# Fitting a nanobody to a FeoA-like domain

The target is a FeoA-like domain-containing protein from Bacteroidota, or possibly one domain of it, named for a family associated with ferrous iron transport.

Target sequence: MSVADAKTIRLSELPTGTRAVIKEHEQTDFKLTLMEMGCIPGEPVWIEMIAPMGDPMAIQIAGYYLSIRKQDAESIWVEVTPNYPNP

Starting nanobody (VHH): QVQLQESGGGLVQPGGSLRLSCAASGDTSNLFLVGWYRQSPGKQRELVATILPGRPTNHVYSVKGRFTISRENAKNAWYLQMNSLKPEDTGVYYCHADDEDGEESWGQGTQVTVSS

Here is the predicted structure of the unmutated complex.
Amino acid sequence: MSVADAKTIRLSELPTGTRAVIKEHEQTDFKLTLMEMGCIPGEPVWIEMIAPMGDPMAIQIAGYYLSIRKQDAESIWVEVTPNYPNP
Amino acid sequence: QVQLQESGGGLVQPGGSLRLSCAASGDTSNLFLVGWYRQSPGKQRELVATILPGRPTNHVYSVKGRFTISRENAKNAWYLQMNSLKPEDTGVYYCHADDEDGEESWGQGTQVTVSS
Repeated sequence: MSVADAKTIRLSELPTGTRAVIKEHEQTDFKLTLMEMGCIPGEPVWIEMIAPMGDPMAIQIAGYYLSIRKQDAESIWVEVTPNYPNP
Repeated sequence: QVQLQESGGGLVQPGGSLRLSCAASGDTSNLFLVGWYRQSPGKQRELVATILPGRPTNHVYSVKGRFTISRENAKNAWYLQMNSLKPEDTGVYYCHADDEDGEESWGQGTQVTVSS
């Protein structure tokens, strides 16, 4: 289950409400800023709402909502955590 | 494009209350995530509270239970009610909005000083 279902996907591909954990960031100019805002490996994350055009996305991270561009979310890899209940 | 203007800052005694207002103008029909940030002396700007404008205001709450963010649809405005203020809350408060097209807007900032 976990290894075969290690669902590492881009944050931009995470279904709304699905719990995941941050795995890694690709190198980008905004990487350090996102990490300072709590988007660090191992941190739980989920998408709370997506704007109608698919961008931007409101994520729940580190106890608050953060607006993130789809382009930025594409550079963030998350591991889906099935069986986590939504809040 | 959205333009933001804060008001309601000032000098208040510890334990007091203030209500900050953010007035939005321009193309306000597409606001997505709105909120308040603050910058205390000697620190980086930090998030205080956020609200998703397409949802009831009782959906968003202050992390510490002393602050409450709220929205008034008819005026394209949102507010930060600050109760039980402490000297640590002193700083410049900025309203912030991100719209559905991904355009980010910031206010000019309003000073809040909590001092006896």

The site is a largely hydrophobic face of strands and loops, running from the target's Glu48 and Met49 past Pro56 and Ala58 to the stretch between Tyr64 and Arg69. Residues are numbered sequentially along each chain, without an antibody numbering scheme.

All structures and binding effects here are model predictions, so experiments might tell a different story. Each mutant is made from the incumbent, the best nanobody so far, and compared with it.

## CDR1 and CDR2 on the strand face

The first mutant pairs L33V with R55T. The binder's Leu33 lies against the target's Tyr65, Leu66 and Ser67, and its Arg55 rests on Met49. The mutant scores above the starting design and becomes the incumbent. Val33 reaches only Ser67, Thr55 has no steady partner, and the binder's Pro53 now meets Met49. These thinner contacts do not explain the gain.

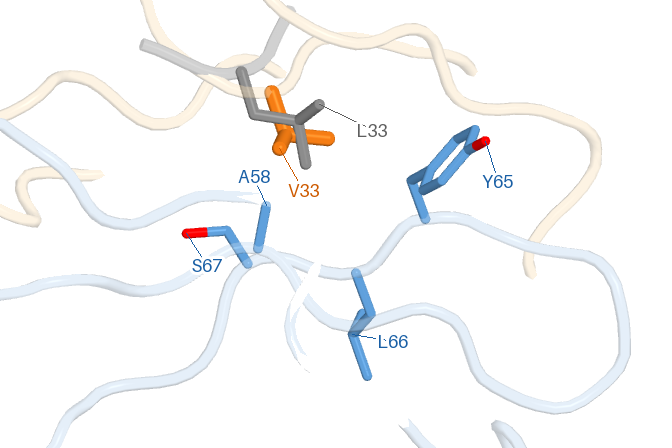
L33V beside the target's Tyr65, Leu66 and Ser67, with the old side chain gray, the new one orange and target residues blue. Each close-up shows one of several predicted models, with close polar atoms joined by dashes; the text goes by what most predictions agree on, which may be fewer bonds.

Next come F32V, L52P and D101F. The binder's Phe32 covers the target's Met49, Ala51, Pro56, Met57, Ala58 and Ser67. Its Leu52 touches Glu48, Met49 and Tyr65, while Asp101 grazes Met53, Pro56 and Arg69. The combination is predicted to be strongly deleterious, with no reliable binding pose. Shrinking two hydrophobic side chains may hollow out the interface.

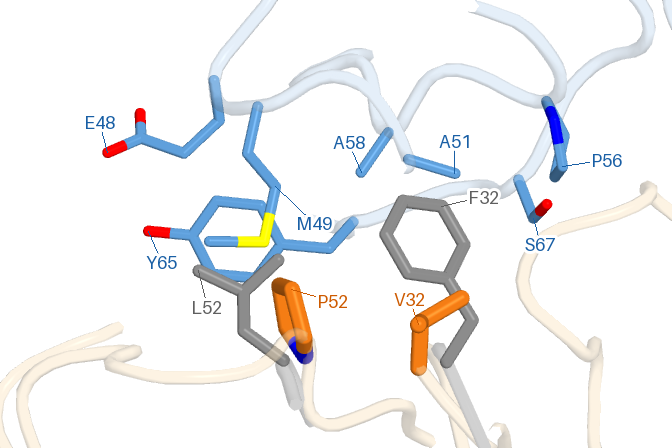
F32V and L52P, overlaid on the incumbent's pose, near the target's Met49, Pro56 and Tyr65.

L52K, P53D and G102R alter the binder's Leu52 and Pro53, both on the target's Met49, and Gly102, whose backbone hydrogen-bonds to Arg69. This mutant scores below the incumbent, and its placement is uncertain. Two new charges beside a methionine could be costly, as could arginine facing arginine.

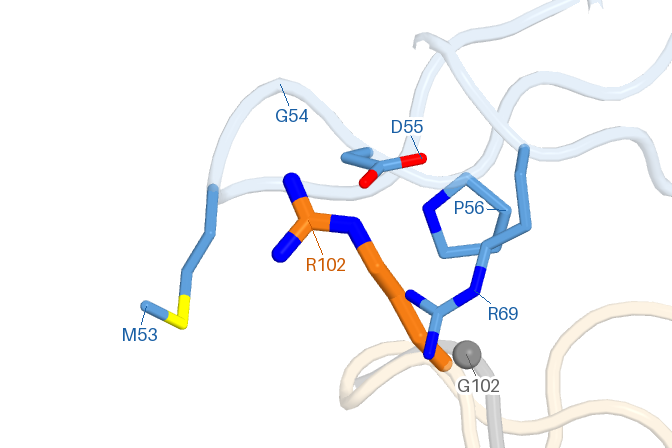
G102R, overlaid on the incumbent's pose, near the target's Asp55, Pro56 and Arg69.

## CDR3 and the loop around Pro56

D99Q removes the charge from a binder aspartate that only brushes the target's Pro56. The mutation is predicted to be deleterious. Glutamine brushes Pro56 just as lightly, so the contacts offer no explanation.

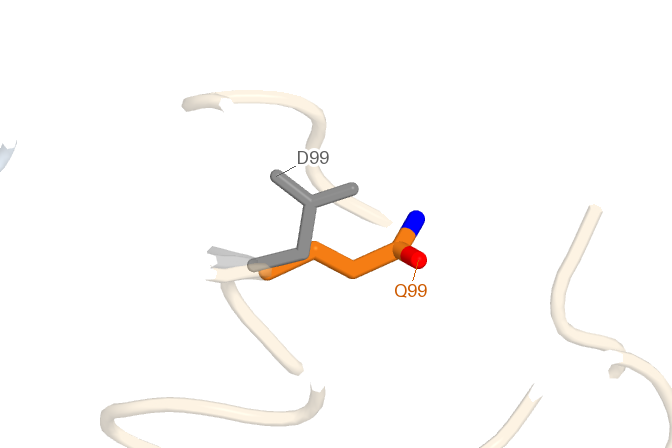
D99Q, with no target residue close enough to draw.

One position along, E100H replaces the binder glutamate lying on the target's Ala51 and Pro52. It scores far below the incumbent and yields no trustworthy pose. This loop may suit glutamate's flexible chain or negative charge better than a ring.

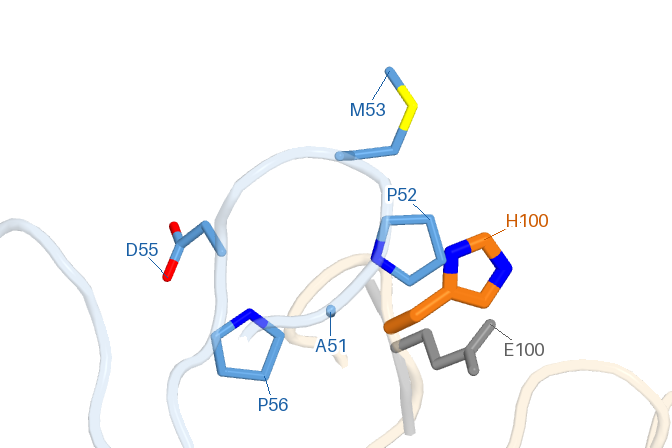
E100H near the target's Ala51, Pro52 and Pro56.

Another mutant combines V33L, D98E and G102W. The binder's Val33 and Asp98 both touch the target's Ser67, and Gly102 has its backbone bond to Arg69. The set is predicted to be beneficial, and all three mutations carry forward. The restored Leu33 regains Tyr65 and Leu66, Glu98 hydrogen-bonds to Ser67, and the binder's Leu52 picks up Ala58. Trp102 hydrogen-bonds to the target's Asp55 and spreads across Pro56, Ser67, Ile68 and Arg69. An indole offers both a broad surface and a hydrogen-bond donor, which plausibly helps, though the credit is shared.

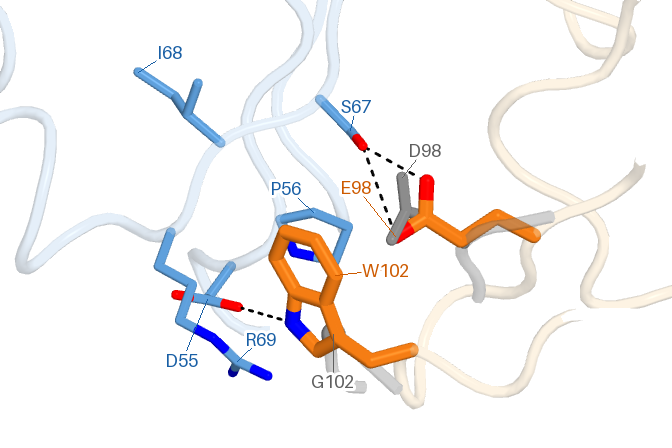
G102W and D98E beside the target's Asp55, Pro56, Ser67 and Arg69.

## Around the target's Met49, Tyr65 and Ser67

T50L and E98D change two hydrogen-bonding binder residues: Thr50 packs on the target's Tyr65 and bonds to its backbone, while Glu98 bonds to Ser67. The predicted effect is severely deleterious, and the complex cannot be placed with confidence. Aspartate has already served at position 98, so suspicion falls more on leucine, which lacks threonine's hydroxyl.

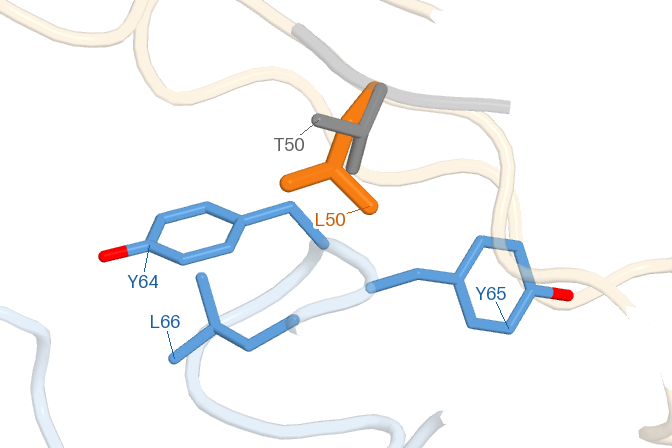
T50L, overlaid on the incumbent's pose, near the target's Tyr64, Tyr65 and Leu66.

With L52W and T55I, the binder exchanges the leucine nestled among the target's Glu48, Met49, Ala58 and Tyr65, and a threonine with no lasting contact. The pair scores below the incumbent. The pose shifts, Trp52 keeps only Met49, Ile55 finds no steady partner, and the binder's Thr50 stops packing on Tyr65. Tryptophan is probably too bulky here.

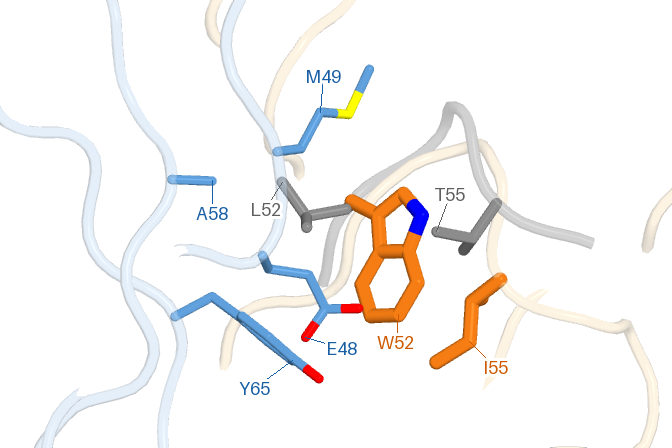
L52W and T55I near the target's Glu48, Met49, Ala58 and Tyr65.

F32Y and L52Y put tyrosines at the two binder positions that share the target's Met49 and Ala58. Scoring far below the incumbent, this mutant has no dependable pose. Either added bulk or a buried hydroxyl could upset the hydrophobic patch.

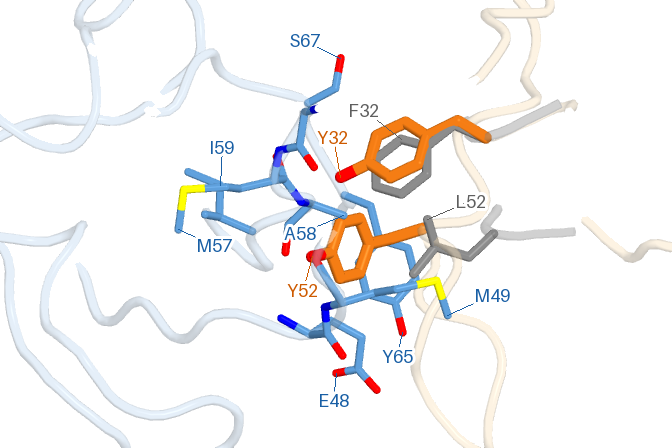
F32Y and L52Y, overlaid on the incumbent's pose, near the target's Met49, Ala58 and Tyr65.

E98H swaps out the binder glutamate bonded to the target's Ser67. The prediction is deleterious. Histidine still touches Ser67 but forms no hydrogen bond, and the binder's Trp102 loses its packing on Asp55. A carboxylate seems the better partner for this serine.

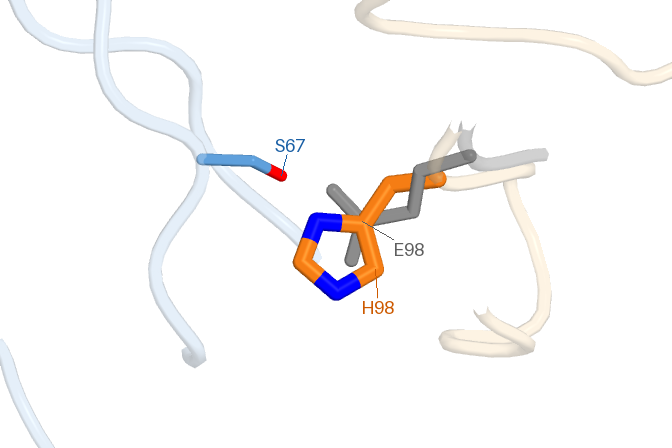
E98H beside the target's Ser67.

L33I, T50V and E100R arrive together. The binder's Leu33 spans the target's Tyr65 to Ser67, Thr50 bonds to the Tyr65 backbone, and Glu100 lies on Ala51 and Pro52. The mutant scores far below the incumbent, without a credible pose. Valine mimics threonine's shape but lacks its hydroxyl, although the charge reversal or the isoleucine's branching could also be responsible.

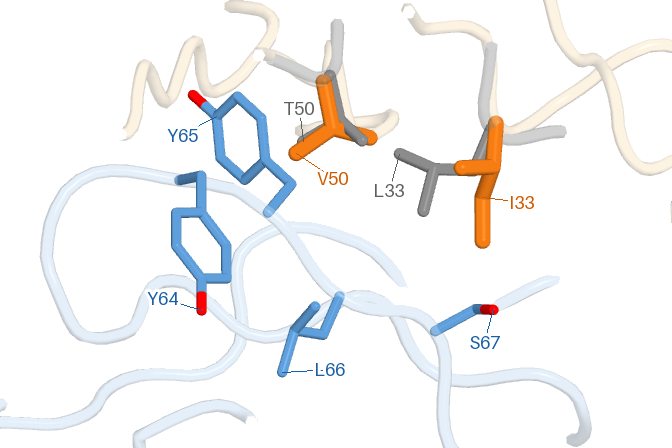
L33I and T50V, overlaid on the incumbent's pose, near the target's Tyr65, Leu66 and Ser67.

W102G and E103G remove the binder tryptophan that reaches from the target's Asp55 to Arg69, plus a glutamate with no stable contact. Together they are predicted to be deleterious. Gly102 merely skims Pro56 and Arg69, and the binder's Glu100 loses Ala51, though its Phe32 gains Ile50. The missing indole is the likeliest cause, but two glycines may also loosen CDR3.

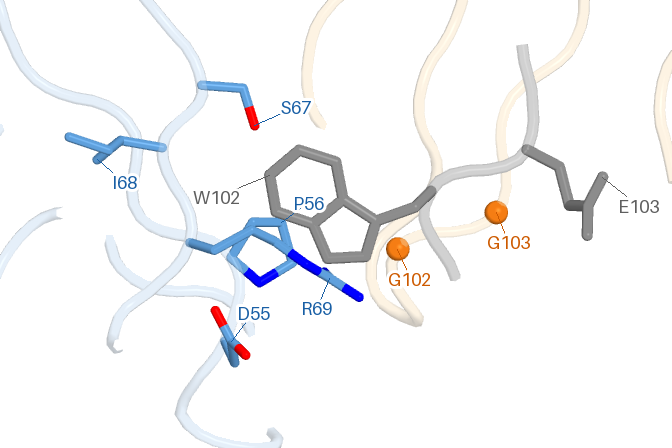
W102G and E103G near the target's Asp55, Pro56 and Arg69.

## The center of the interface and its rim

F32E changes only the binder ring that covers the target's Met49, Ala51 and Pro56 to Ala58. It is predicted to be highly deleterious, and no convincing pose emerges. A carboxylate would probably pay heavily for shedding water on this nonpolar surface.

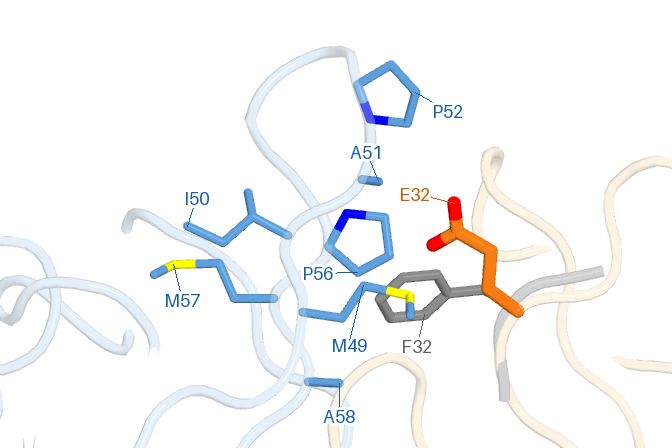
F32E, overlaid on the incumbent's pose, near the target's Met49, Pro56 and Ala58.

Next door, L33F replaces the binder leucine along the target's Tyr65, Leu66 and Ser67. The mutant lands far below the incumbent, with its docking unresolved. Leucine and valine both fit here, suggesting too little room for a rigid ring.

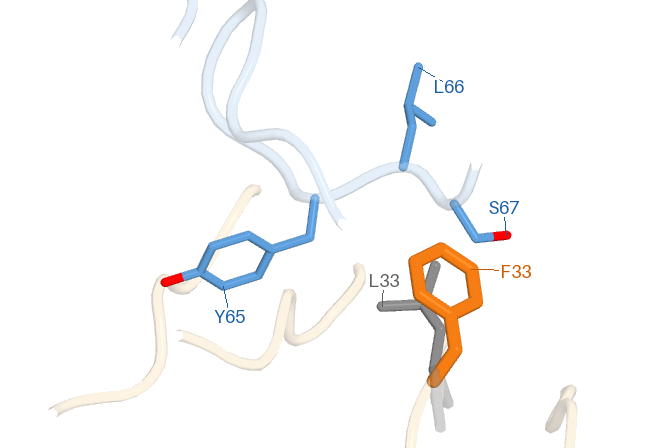
L33F, overlaid on the incumbent's pose, beside the target's Tyr65, Leu66 and Ser67.

T55H revisits the binder threonine that has no consistent target partner. This mutant scores above the incumbent and takes its place. His55 packs against the target's Glu48 and hydrogen-bonds to it. Histidine apparently places a donor where the carboxylate can use it, a bond that arginine, threonine and isoleucine do not make here.

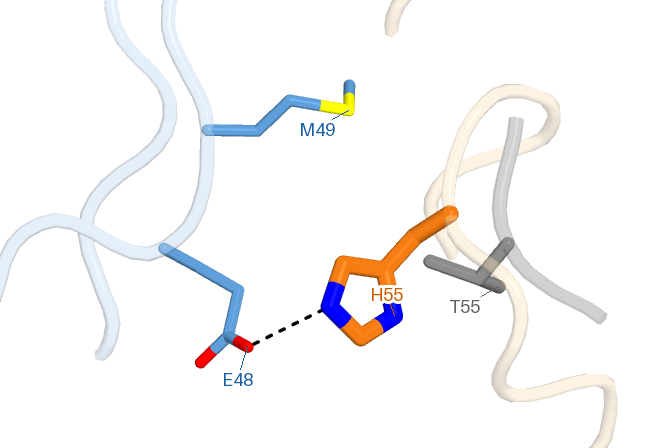
T55H beside the target's Glu48 and Met49.

F32W, T50L and E98R alter the binder's ring on the target's Met49 patch and its hydrogen bonds to Tyr65 and Ser67. The trio is predicted to be strongly deleterious and leaves the pose in doubt. Crowding, a lost hydroxyl and a reversed charge are all plausible causes.

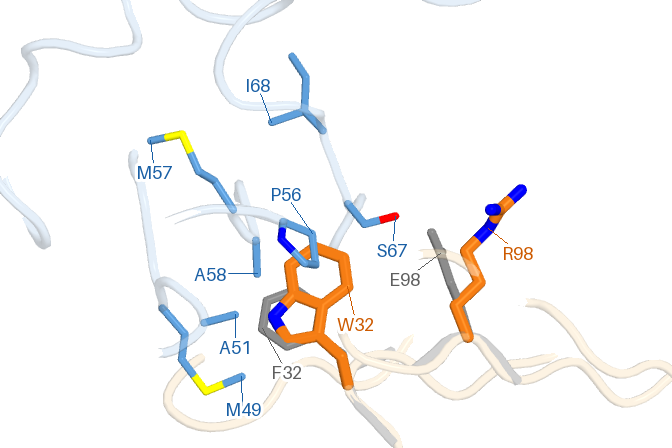
F32W and E98R, overlaid on the incumbent's pose, near the target's Met49, Pro56 and Ser67.

T50Y, E98S and W102Q replace the binder residues bonded to the target's Tyr65, Ser67 and Asp55, respectively. The result scores far below the incumbent, with no settled binding mode. Each replacement can form hydrogen bonds, but probably not with the required reach and geometry.

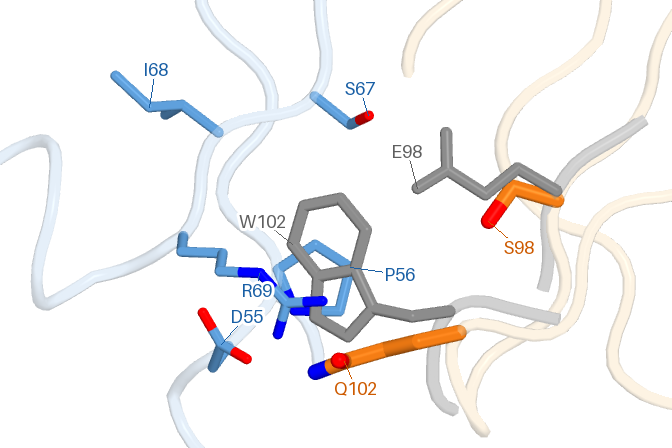
W102Q and E98S, overlaid on the incumbent's pose, near the target's Asp55, Ser67 and Arg69.

F32Y and L52P return to the binder pair packed on the target's Met49 and Ala58. The prediction is sharply deleterious, and the pose is unreliable. Proline may distort CDR2, or tyrosine's hydroxyl may fit poorly; neither mutation is tested alone.

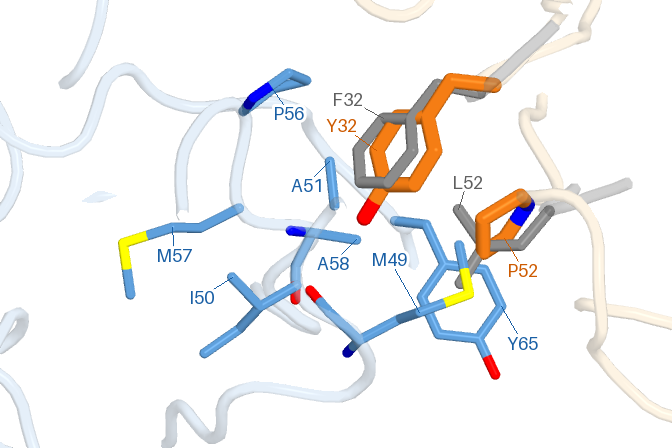
F32Y and L52P, overlaid on the incumbent's pose, near the target's Met49, Ala58 and Tyr65.

## What this target wants

The best design overall is the T55H mutant, which differs from the start by R55H, D98E and G102W. It scores far above the starting nanobody, and its predicted interface is moderately confident.

Final nanobody: QVQLQESGGGLVQPGGSLRLSCAASGDTSNLFLVGWYRQSPGKQRELVATILPGHPTNHVYSVKGRFTISRENAKNAWYLQMNSLKPEDTGVYYCHAEDEDWEESWGQGTQVTVSS

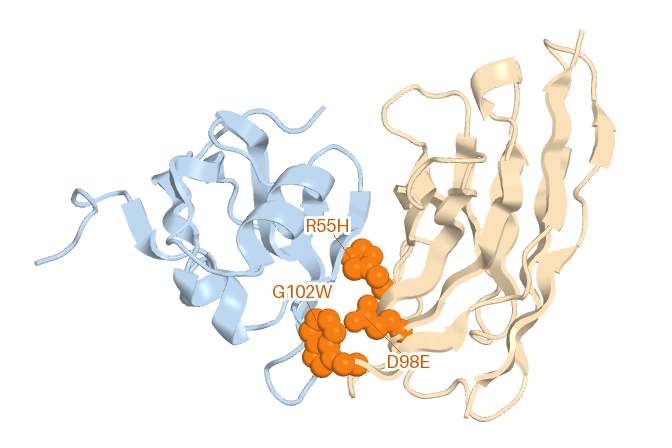
The final complex, with the target pale blue, the binder pale orange and side chains that differ from the start as orange spheres.

The predictions favor a closely fitted hydrophobic center: binder Phe32 and Leu52 on the target's Met49 and Ala58 patch, and a modest aliphatic residue such as Leu33 along Tyr65 to Ser67. The framework's Leu47 and Val63 add contacts with the target's Met37, Tyr64 and Gly63, though neither is varied.

Around that center, they favor well-placed hydrogen bonds: binder Thr50 to the target's Tyr65 backbone, His55 to Glu48, Glu98 to Ser67, and the broad Trp102 to Asp55. The evidence for Thr50 and Trp102, like that for Leu52, comes only from combined mutations.

The predictions disfavor charge at binder position 32, an aromatic ring at 33, and replacing the acids at 98, 99 or 100, even where they touch little. Every mutant that alters Phe32, Thr50 or Leu52 scores below its incumbent, so those are best kept while exploring the rim.